Side-chain replacements in a nanobody against UPF0102 protein CVU49_06360

The target was UPF0102 protein CVU49_06360 from Candidatus Cloacimonadota: MDKPIPNTLFKTGEKIAQAYLASHGYLILSNNFRRRTGEIDIIARTENTLVFVEVKTRSYHSINSALANVGYTKQKKISITAIEYINQFAELGNLQTRFDVIVVFYNSREDNYSVKHFIDAFLPVCDD

The starting nanobody, numbered sequentially rather than by an antibody scheme, was: QVQLQESGGGLVQAGGSLRLSCAVSGSNFRWVIMDWYRQAPGKQRELVASLLVIGMTDYADSVKGRFTITRDNAKNTVYLQMNSLKPEDTAVYYCHAIIASREDLGTFNQYWGQGTQVTVSS

Predicted structure:
């Protein structure tokens, strides 16, 4: 069977990120949480920490620390939307929070995926 | 080496049911995603149903409420129960798996079955 065309790359990347987190002991609480304030790709929990995850999906080009960067505007939207999530579920109010980035990398040469998990990639944007 | 074997295809009348099976053989059952895709003549392959190892499922809008993906971990097998079949469900159905590498944590390989024909007559 010929290799599939990677036109579903973004959806596959988000599924791989969820599976990666689960295999590392995270409980997946929500995926694609959307509000008028923004959206969060994955919301997960590990022990007493609520983790908000941005998933990036890339084709093979290069691997460097810049892959974890999330622009300020995006960080602010994620931070505000995370508050929306916490307020929706009162039991979460005492958990620590953490904002991670997961990069899912499609390697067209080997027809596989690799994952890099950047824990604590940014702090919540506490503005005015 | 990982191999996927589909079975359960065939000819069925509209409104009928079929259950497809995908048996996974090889050195592991650490699959993280199991999917069913389908490809009708002259059309692109489309995702039909997806099952993550954590139990979450996803379905194409065209099959929601009619198709159900499940698993039997003891048999290392994934099923697609197809109810209320329509002629437009006619396609070759492919099993697809994404499996975590044993040697390189964070690498995920994908595998395809050979396909099984489903034909729904009106």
């Amino acid at each position: 069977m010929d290799k599939p065309i990677p036109n579903t790359l973004f959806k596959t990347g988000e599924k791989i990120a969820q599976a990666y987190l689960a295999s590392h002991g995270y409980l997946i609480l929500s995926n694609n949480f959307r509000r008028r304030t923004g959206e969060i790709d994955i919301i997960a929990r590990t022990e007493n920490t609520l983790v908000f995850v941005e998933v990036k999906t890339r084709s093979y080009h290069s691997i460097n620390s810049a892959l974890a960067n999330v622009g300020y505007t995006k960080q602010k939207k994620i931070s505000i939307t995370a508050i929306e999530y916490i307020n929706q579920f009162a039991e979460l109010g005492n958990l620590q929070t953490r904002f991670d980035v997961i990069v899912v990398f499609y390697n067209s040469r080997e027809d596989n995926y690799s994952v890099k998990h950047f824990i604590d990639a940014f702090l919540p944007v506490c503005d005015d | 080496q990982v191999q996927l074997q589909e079975s359960g295809g065939g000819l069925v009348q509209a409104g009928g049911s079929l259950r497809l099976s995908c048996a996974v053989s090889g050195s592991n059952f650490r699959w993280v995603i199991m999917d069913w895709y389908r490809q009708a003549p002259g059309k692109q392959r489309e995702l039909v149903a997806s099952l993550l190892v954590i139990g979450m499922t996803d379905y194409a809008d065209s099959v929601k409420g009619r198709f159900t993906i499940t698993r039997d971990n003891a048999k290392n097998t994934v099923y697609l129960q197809m109810n209320s079949l329509k002629p437009e469900d006619t396609a070759v159905y492919y099993c697809h798996a994404i499996i975590a590498s044993r040697e390189d944590l964070g690498t995920f390989n994908q595998y395809w079955g050979q396909g099984t024909q489903v034909t729904v007559s009106s």

Every structure and every effect on binding was computed by a predictive model, and none was measured.

The Val53Thr mutant's predicted grip on the target was about as tight as that of the starting design, which remained the baseline. Neither side chain at this CDR2 position kept a stable contact with the target, so the new hydroxyl apparently had nothing to engage.

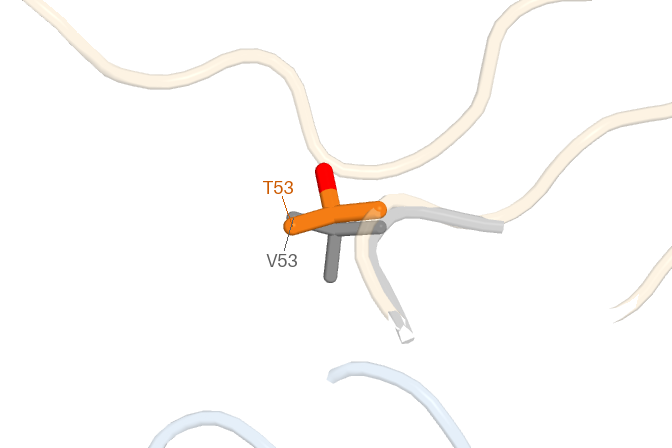
Val53Thr, with the old side chain gray and the new one orange; target residues, blue in close-ups, are too distant to appear here. Here and below, any dashes link polar atoms that lie close in one sampled model; the text follows the consensus of the predictions, so the two can differ.

The Thr107Ser/Asn109Asp change in CDR3 hurt predicted binding and was dropped. Ser107, like threonine, only grazed target Asn112, Tyr113 and Ser114, and Asp109 kept the hydrogen bond to Asn112. Elsewhere, binder Leu105 settled against target Ser23, but binder Ile54 and Phe108 lost their packing against target Ile28 and Tyr20, respectively. Those losses may explain the decline, though neither replacement could be singled out.

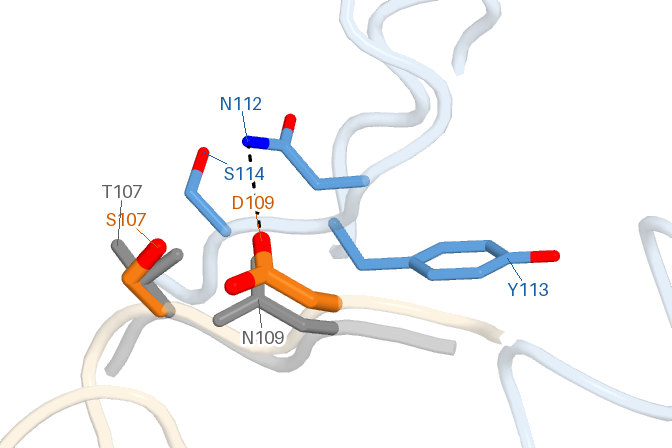
Thr107Ser/Asn109Asp beside target Asn112, Tyr113 and Ser114.

Against the baseline, Thr107Leu/Phe108Tyr won on predicted binding, and both replacements were carried forward. Leu107 packed against target Asn112, which threonine had only brushed. Tyr108 preserved phenylalanine's contacts with target Ile16, Tyr20 and Val115, and its backbone hydrogen bond to Tyr113. Leucine's longer reach was a plausible source of the gain, but the tyrosine may also have contributed.

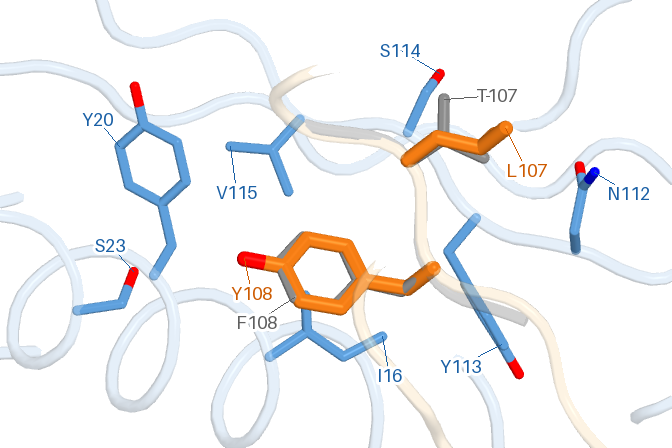
Thr107Leu/Phe108Tyr with target Ile16, Tyr20, Asn112, Tyr113 and Val115.

When it came to Leu52Asp/Ile98Trp, modelled binding stayed about where it was, and the baseline stood. In CDR2, Asp52 still lay against target Lys15 but gave up Gln18. In CDR3, Trp98 reached beyond target Ile16 to Thr12, Asn112 and Tyr113. Binder Trp31 and Ile33 gained packing along the target's helix, while binder Val32 and Gln110 lost theirs against Ala19 and Asp111. The gains and losses may have cancelled.

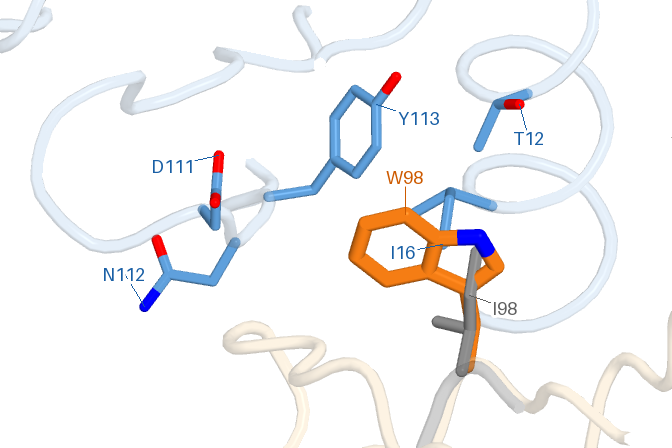
Ile98Trp among target Thr12, Ile16, Asp111, Asn112 and Tyr113.

Introducing Phe29Val/Met56Arg brought an improvement in predicted binding, and this mutant became the baseline. Position 29 in CDR1 had no lasting target contact before or after. In CDR2, Met56 had only skimmed target Gln18 and Asn31, whereas Arg56 packed against Asn31. A long side chain with a polar tip may suit that polar patch better, although the two replacements were not separated.

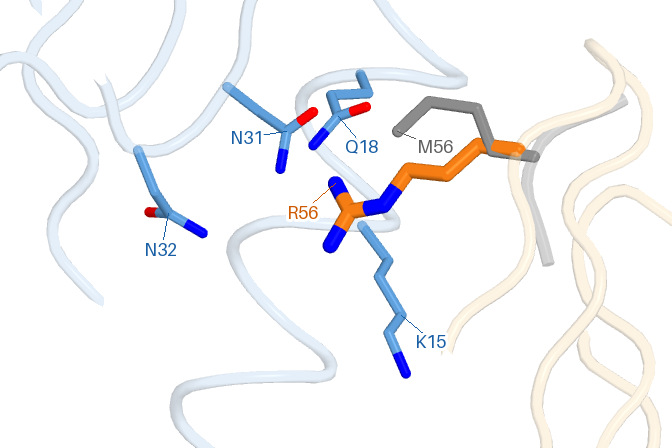
Met56Arg near target Lys15, Gln18, Asn31 and Asn32.

The Leu52Ile/Gly106Ser mutant's computed hold was neither clearly tighter nor looser, and it was not kept. Ser106 in CDR3 retained glycine's backbone hydrogen bond to target Val115 and added packing there. Ile52 held target Lys15 but lost Gln18, which binder Ile54 picked up. Binder Leu107 no longer packed against target Asn112, possibly offsetting the additions.

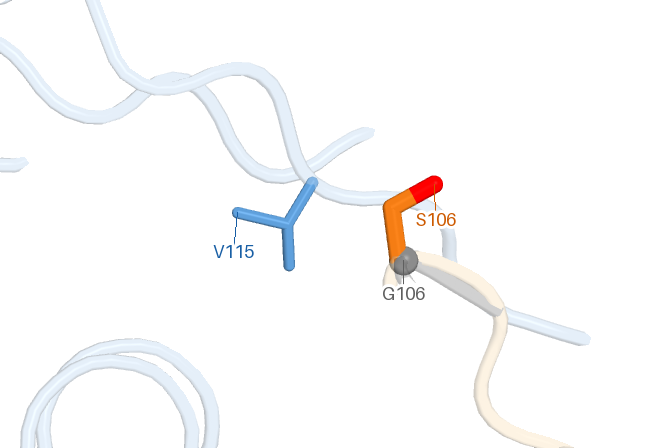
Gly106Ser next to target Val115.

The Leu105Asp change helped predicted binding and joined the baseline. Leucine at this CDR3 position had made only glancing contact with target Tyr20 and His24, while aspartate formed a hydrogen bond to His24. The gain belonged to this replacement alone, probably because a carboxylate gave the histidine a polar partner. It came despite the loss of a salt bridge between binder framework Arg45 and target Asp2.

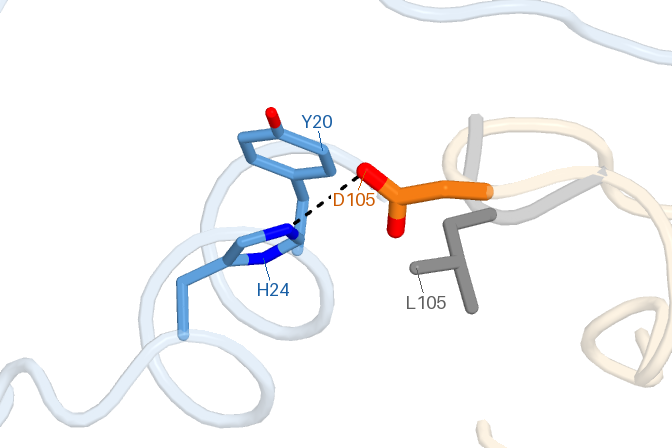
Leu105Asp with target Tyr20 and His24.

Set against that baseline, Ile33Trp/Tyr108Val lost heavily on predicted binding and was discarded. Ile33 in CDR1 had rested on target Lys15 and Ile16, and binder Tyr108 on Ile16 and Val115. The mutant could not be placed reliably on the target, so its contacts were unknown. Crowding at position 33, loss of the ring at 108, or both could have disrupted the fit around target Ile16.

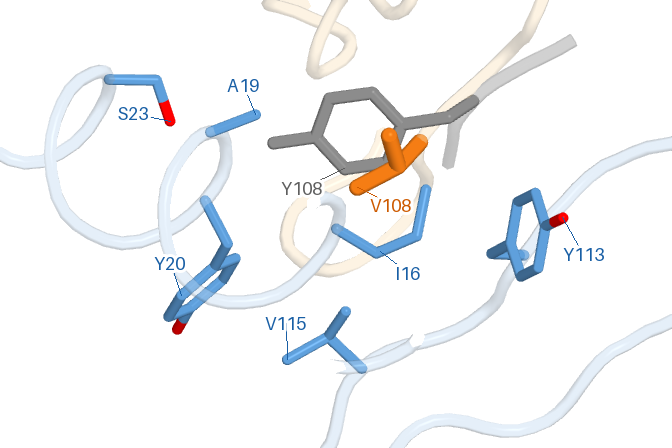
Tyr108Val with target Ile16, Ala19, Tyr20, Tyr113 and Val115.

As for Arg56Lys, expected binding stayed essentially level, and arginine was retained. Lysine made a hydrogen bond to target Asn31 where arginine had packed against it, suggesting that either long, basic side chain could serve there.

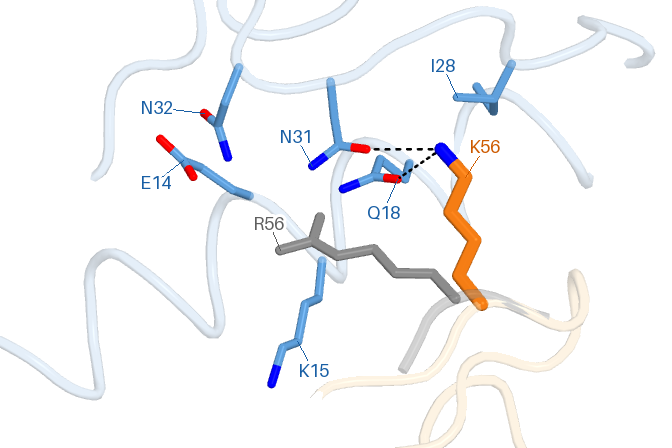
Arg56Lys near target Lys15, Gln18, Ile28 and Asn31.

Introducing Tyr108Ile/Asn109Ser produced a steep decline in predicted binding, leaving the baseline in place. Binder Tyr108 had combined hydrophobic packing with a backbone hydrogen bond to target Tyr113, and binder Asn109 had hydrogen-bonded to target Asn112. No trustworthy bound arrangement emerged for the mutant. Both mutants with a beta-branched residue at 108 thus fared badly, which suggested a need for the aromatic ring, although each carried another replacement.

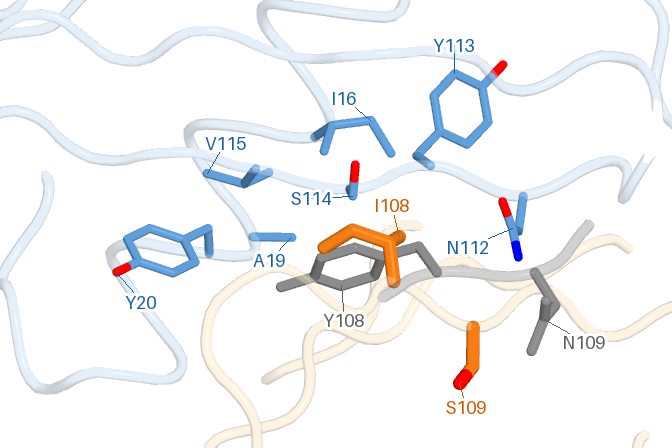
Tyr108Ile/Asn109Ser with target Ile16, Tyr20, Asn112, Tyr113 and Val115.

The Asp105Glu/Gln110Ser mutant's modelled grip was much the same as before, and it was not adopted. Glu105 kept the hydrogen bond to target His24 despite its extra length. Ser110 in CDR3 matched glutamine's hydrogen bonding and packing with target Asp111 and added a backbone bond. Binder Ile98 gained packing against target Tyr113 and binder Trp112 a hydrogen bond to Asp111, while binder Ile54 lost its packing against target Ile28. The added contacts brought no evident advantage.

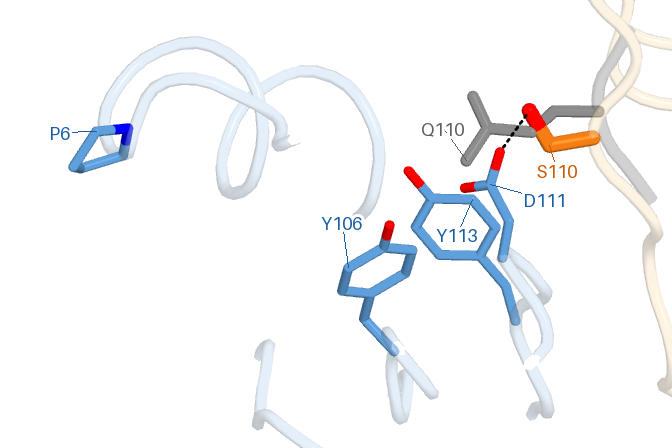
Gln110Ser beside target Pro6, Tyr106, Asp111 and Tyr113.

The Asp35Arg/Asp105Glu change badly hurt predicted binding and was rejected. Binder Asp35 in CDR1 had sat just within reach of target Lys15, and binder Asp105 had bonded to His24, but the mutant's placement was too uncertain to show new contacts. Since Glu105 had been tolerated in the previous mutant, suspicion fell on Arg35, which would bring bulk and positive charge close to the lysine.

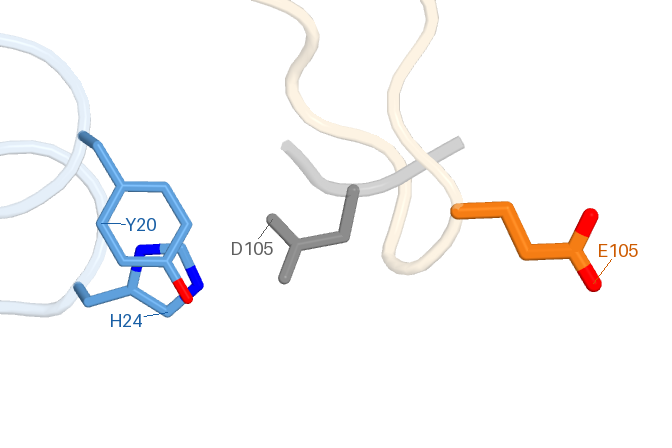
Asp105Glu, overlaid on the baseline's pose, with target Tyr20 and His24.

Compared with the baseline, Ser50Pro/Asp58Ser in CDR2 lost by a wide margin on computed binding and was set aside. Proline, having no hydroxyl, could not keep serine's hydrogen bond to target Lys15, and Ser58 gave up aspartate's faint contact with the same lysine. Binder Leu52 also stopped packing against target Gln18. Stripping polar partners from Lys15 was a likely cause, and proline may also have strained the backbone.

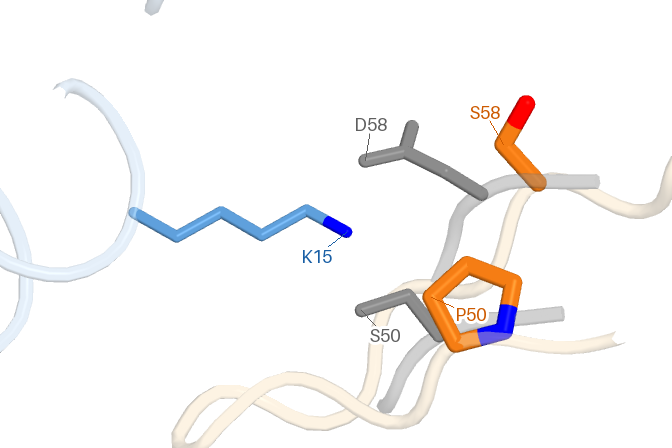
Ser50Pro/Asp58Ser around target Lys15.

With Val32His/Gln110Glu, predicted binding got much worse, and the baseline held. His32 in CDR1 scarcely met target Ala19, against which valine had packed. Glu110 made a backbone hydrogen bond to target Asp111 and packed against Tyr113, but brought its negative charge close to that of Asp111. Repulsion, lost packing or both apparently outweighed gains elsewhere: a salt bridge from binder Asp35 to target Lys15, a hydrogen bond from binder Arg56 to Asn31, and packing of binder Tyr108 against Tyr20.

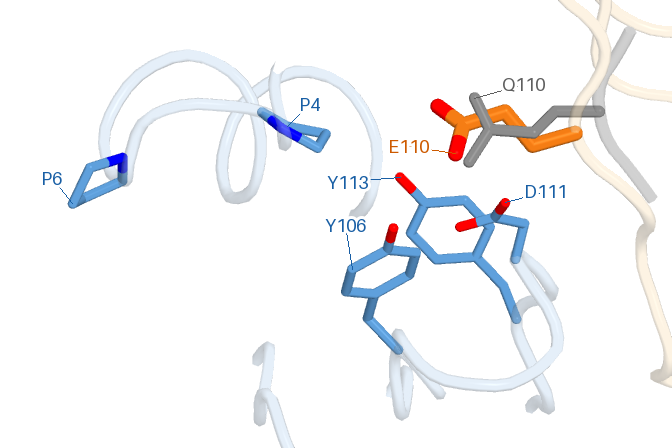
Gln110Glu among target Pro4, Pro6, Tyr106, Asp111 and Tyr113.

Introducing Asp35Trp gave a decline in modelled binding, so aspartate stayed. Tryptophan traded a marginal contact with target Lys15 for one with Thr12, and binder Ser50 lost its hydrogen bond to Lys15. New packing of binder Ile98 against target Tyr113 and binder Tyr108 against Tyr20 did not compensate. As suspected with arginine, a bulky residue here seemed to disturb the lysine's polar surroundings.

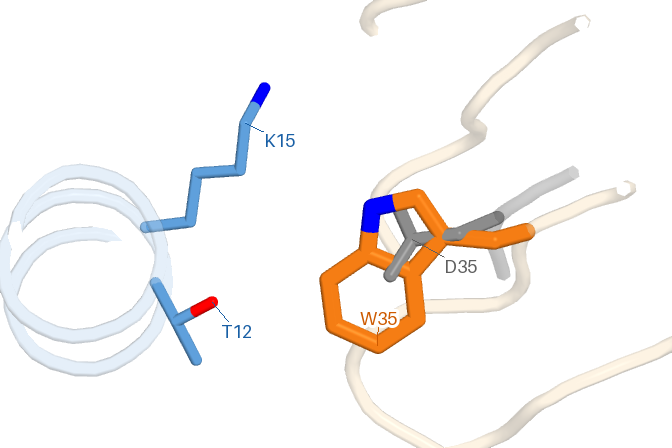
Asp35Trp near target Thr12 and Lys15.

The Leu52Ile mutant's predicted grip was about equal to the baseline's, and leucine was kept. Isoleucine again packed against target Lys15 without Gln18, suggesting that the Gln18 contact mattered little.

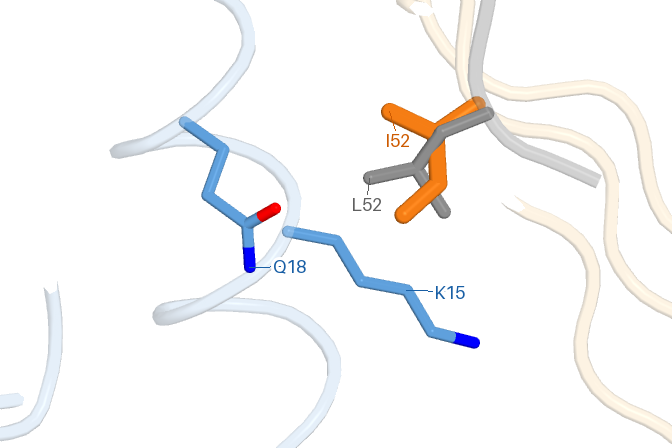
Leu52Ile with target Lys15 and Gln18.

The best design overall carried Phe29Val/Met56Arg/Leu105Asp/Thr107Leu/Phe108Tyr. It was predicted to bind far better than the starting nanobody, through a confidently modelled interface. Its sequence was: QVQLQESGGGLVQAGGSLRLSCAVSGSNVRWVIMDWYRQAPGKQRELVASLLVIGRTDYADSVKGRFTITRDNAKNTVYLQMNSLKPEDTAVYYCHAIIASREDDGLYNQYWGQGTQVTVSS

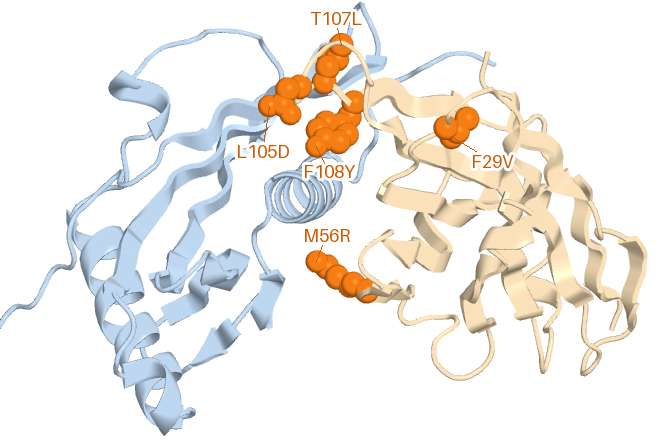
The final complex, with the target pale blue, the binder pale orange and side chains that differ from the start as orange spheres.

The predictions favored a CDR3 running along the target's Asp111 to Val115 strand, held by backbone hydrogen bonds from binder Gly106 and Tyr108. The better designs had an aromatic residue at 108 over target Ile16 and Val115, leucine at 107 and asparagine at 109 against target Asn112, and an uncharged polar residue at 110 beside target Asp111. The most clearly attributable gain came from an acidic residue at 105 facing target His24.

Outside CDR3, the predictions favored compact hydrophobic residues at binder 32 and 33 against the target's helix, binder Ser50, Asp35 and Asp58 around target Lys15, and a long basic residue at binder 56 by target Asn31. Binder positions 52 and 53 tolerated the replacements tried. The changes to avoid, inferred mostly from paired replacements, were bulk at binder 32, 33 or 35, proline at 50, loss of the ring at 108 and negative charge at 110.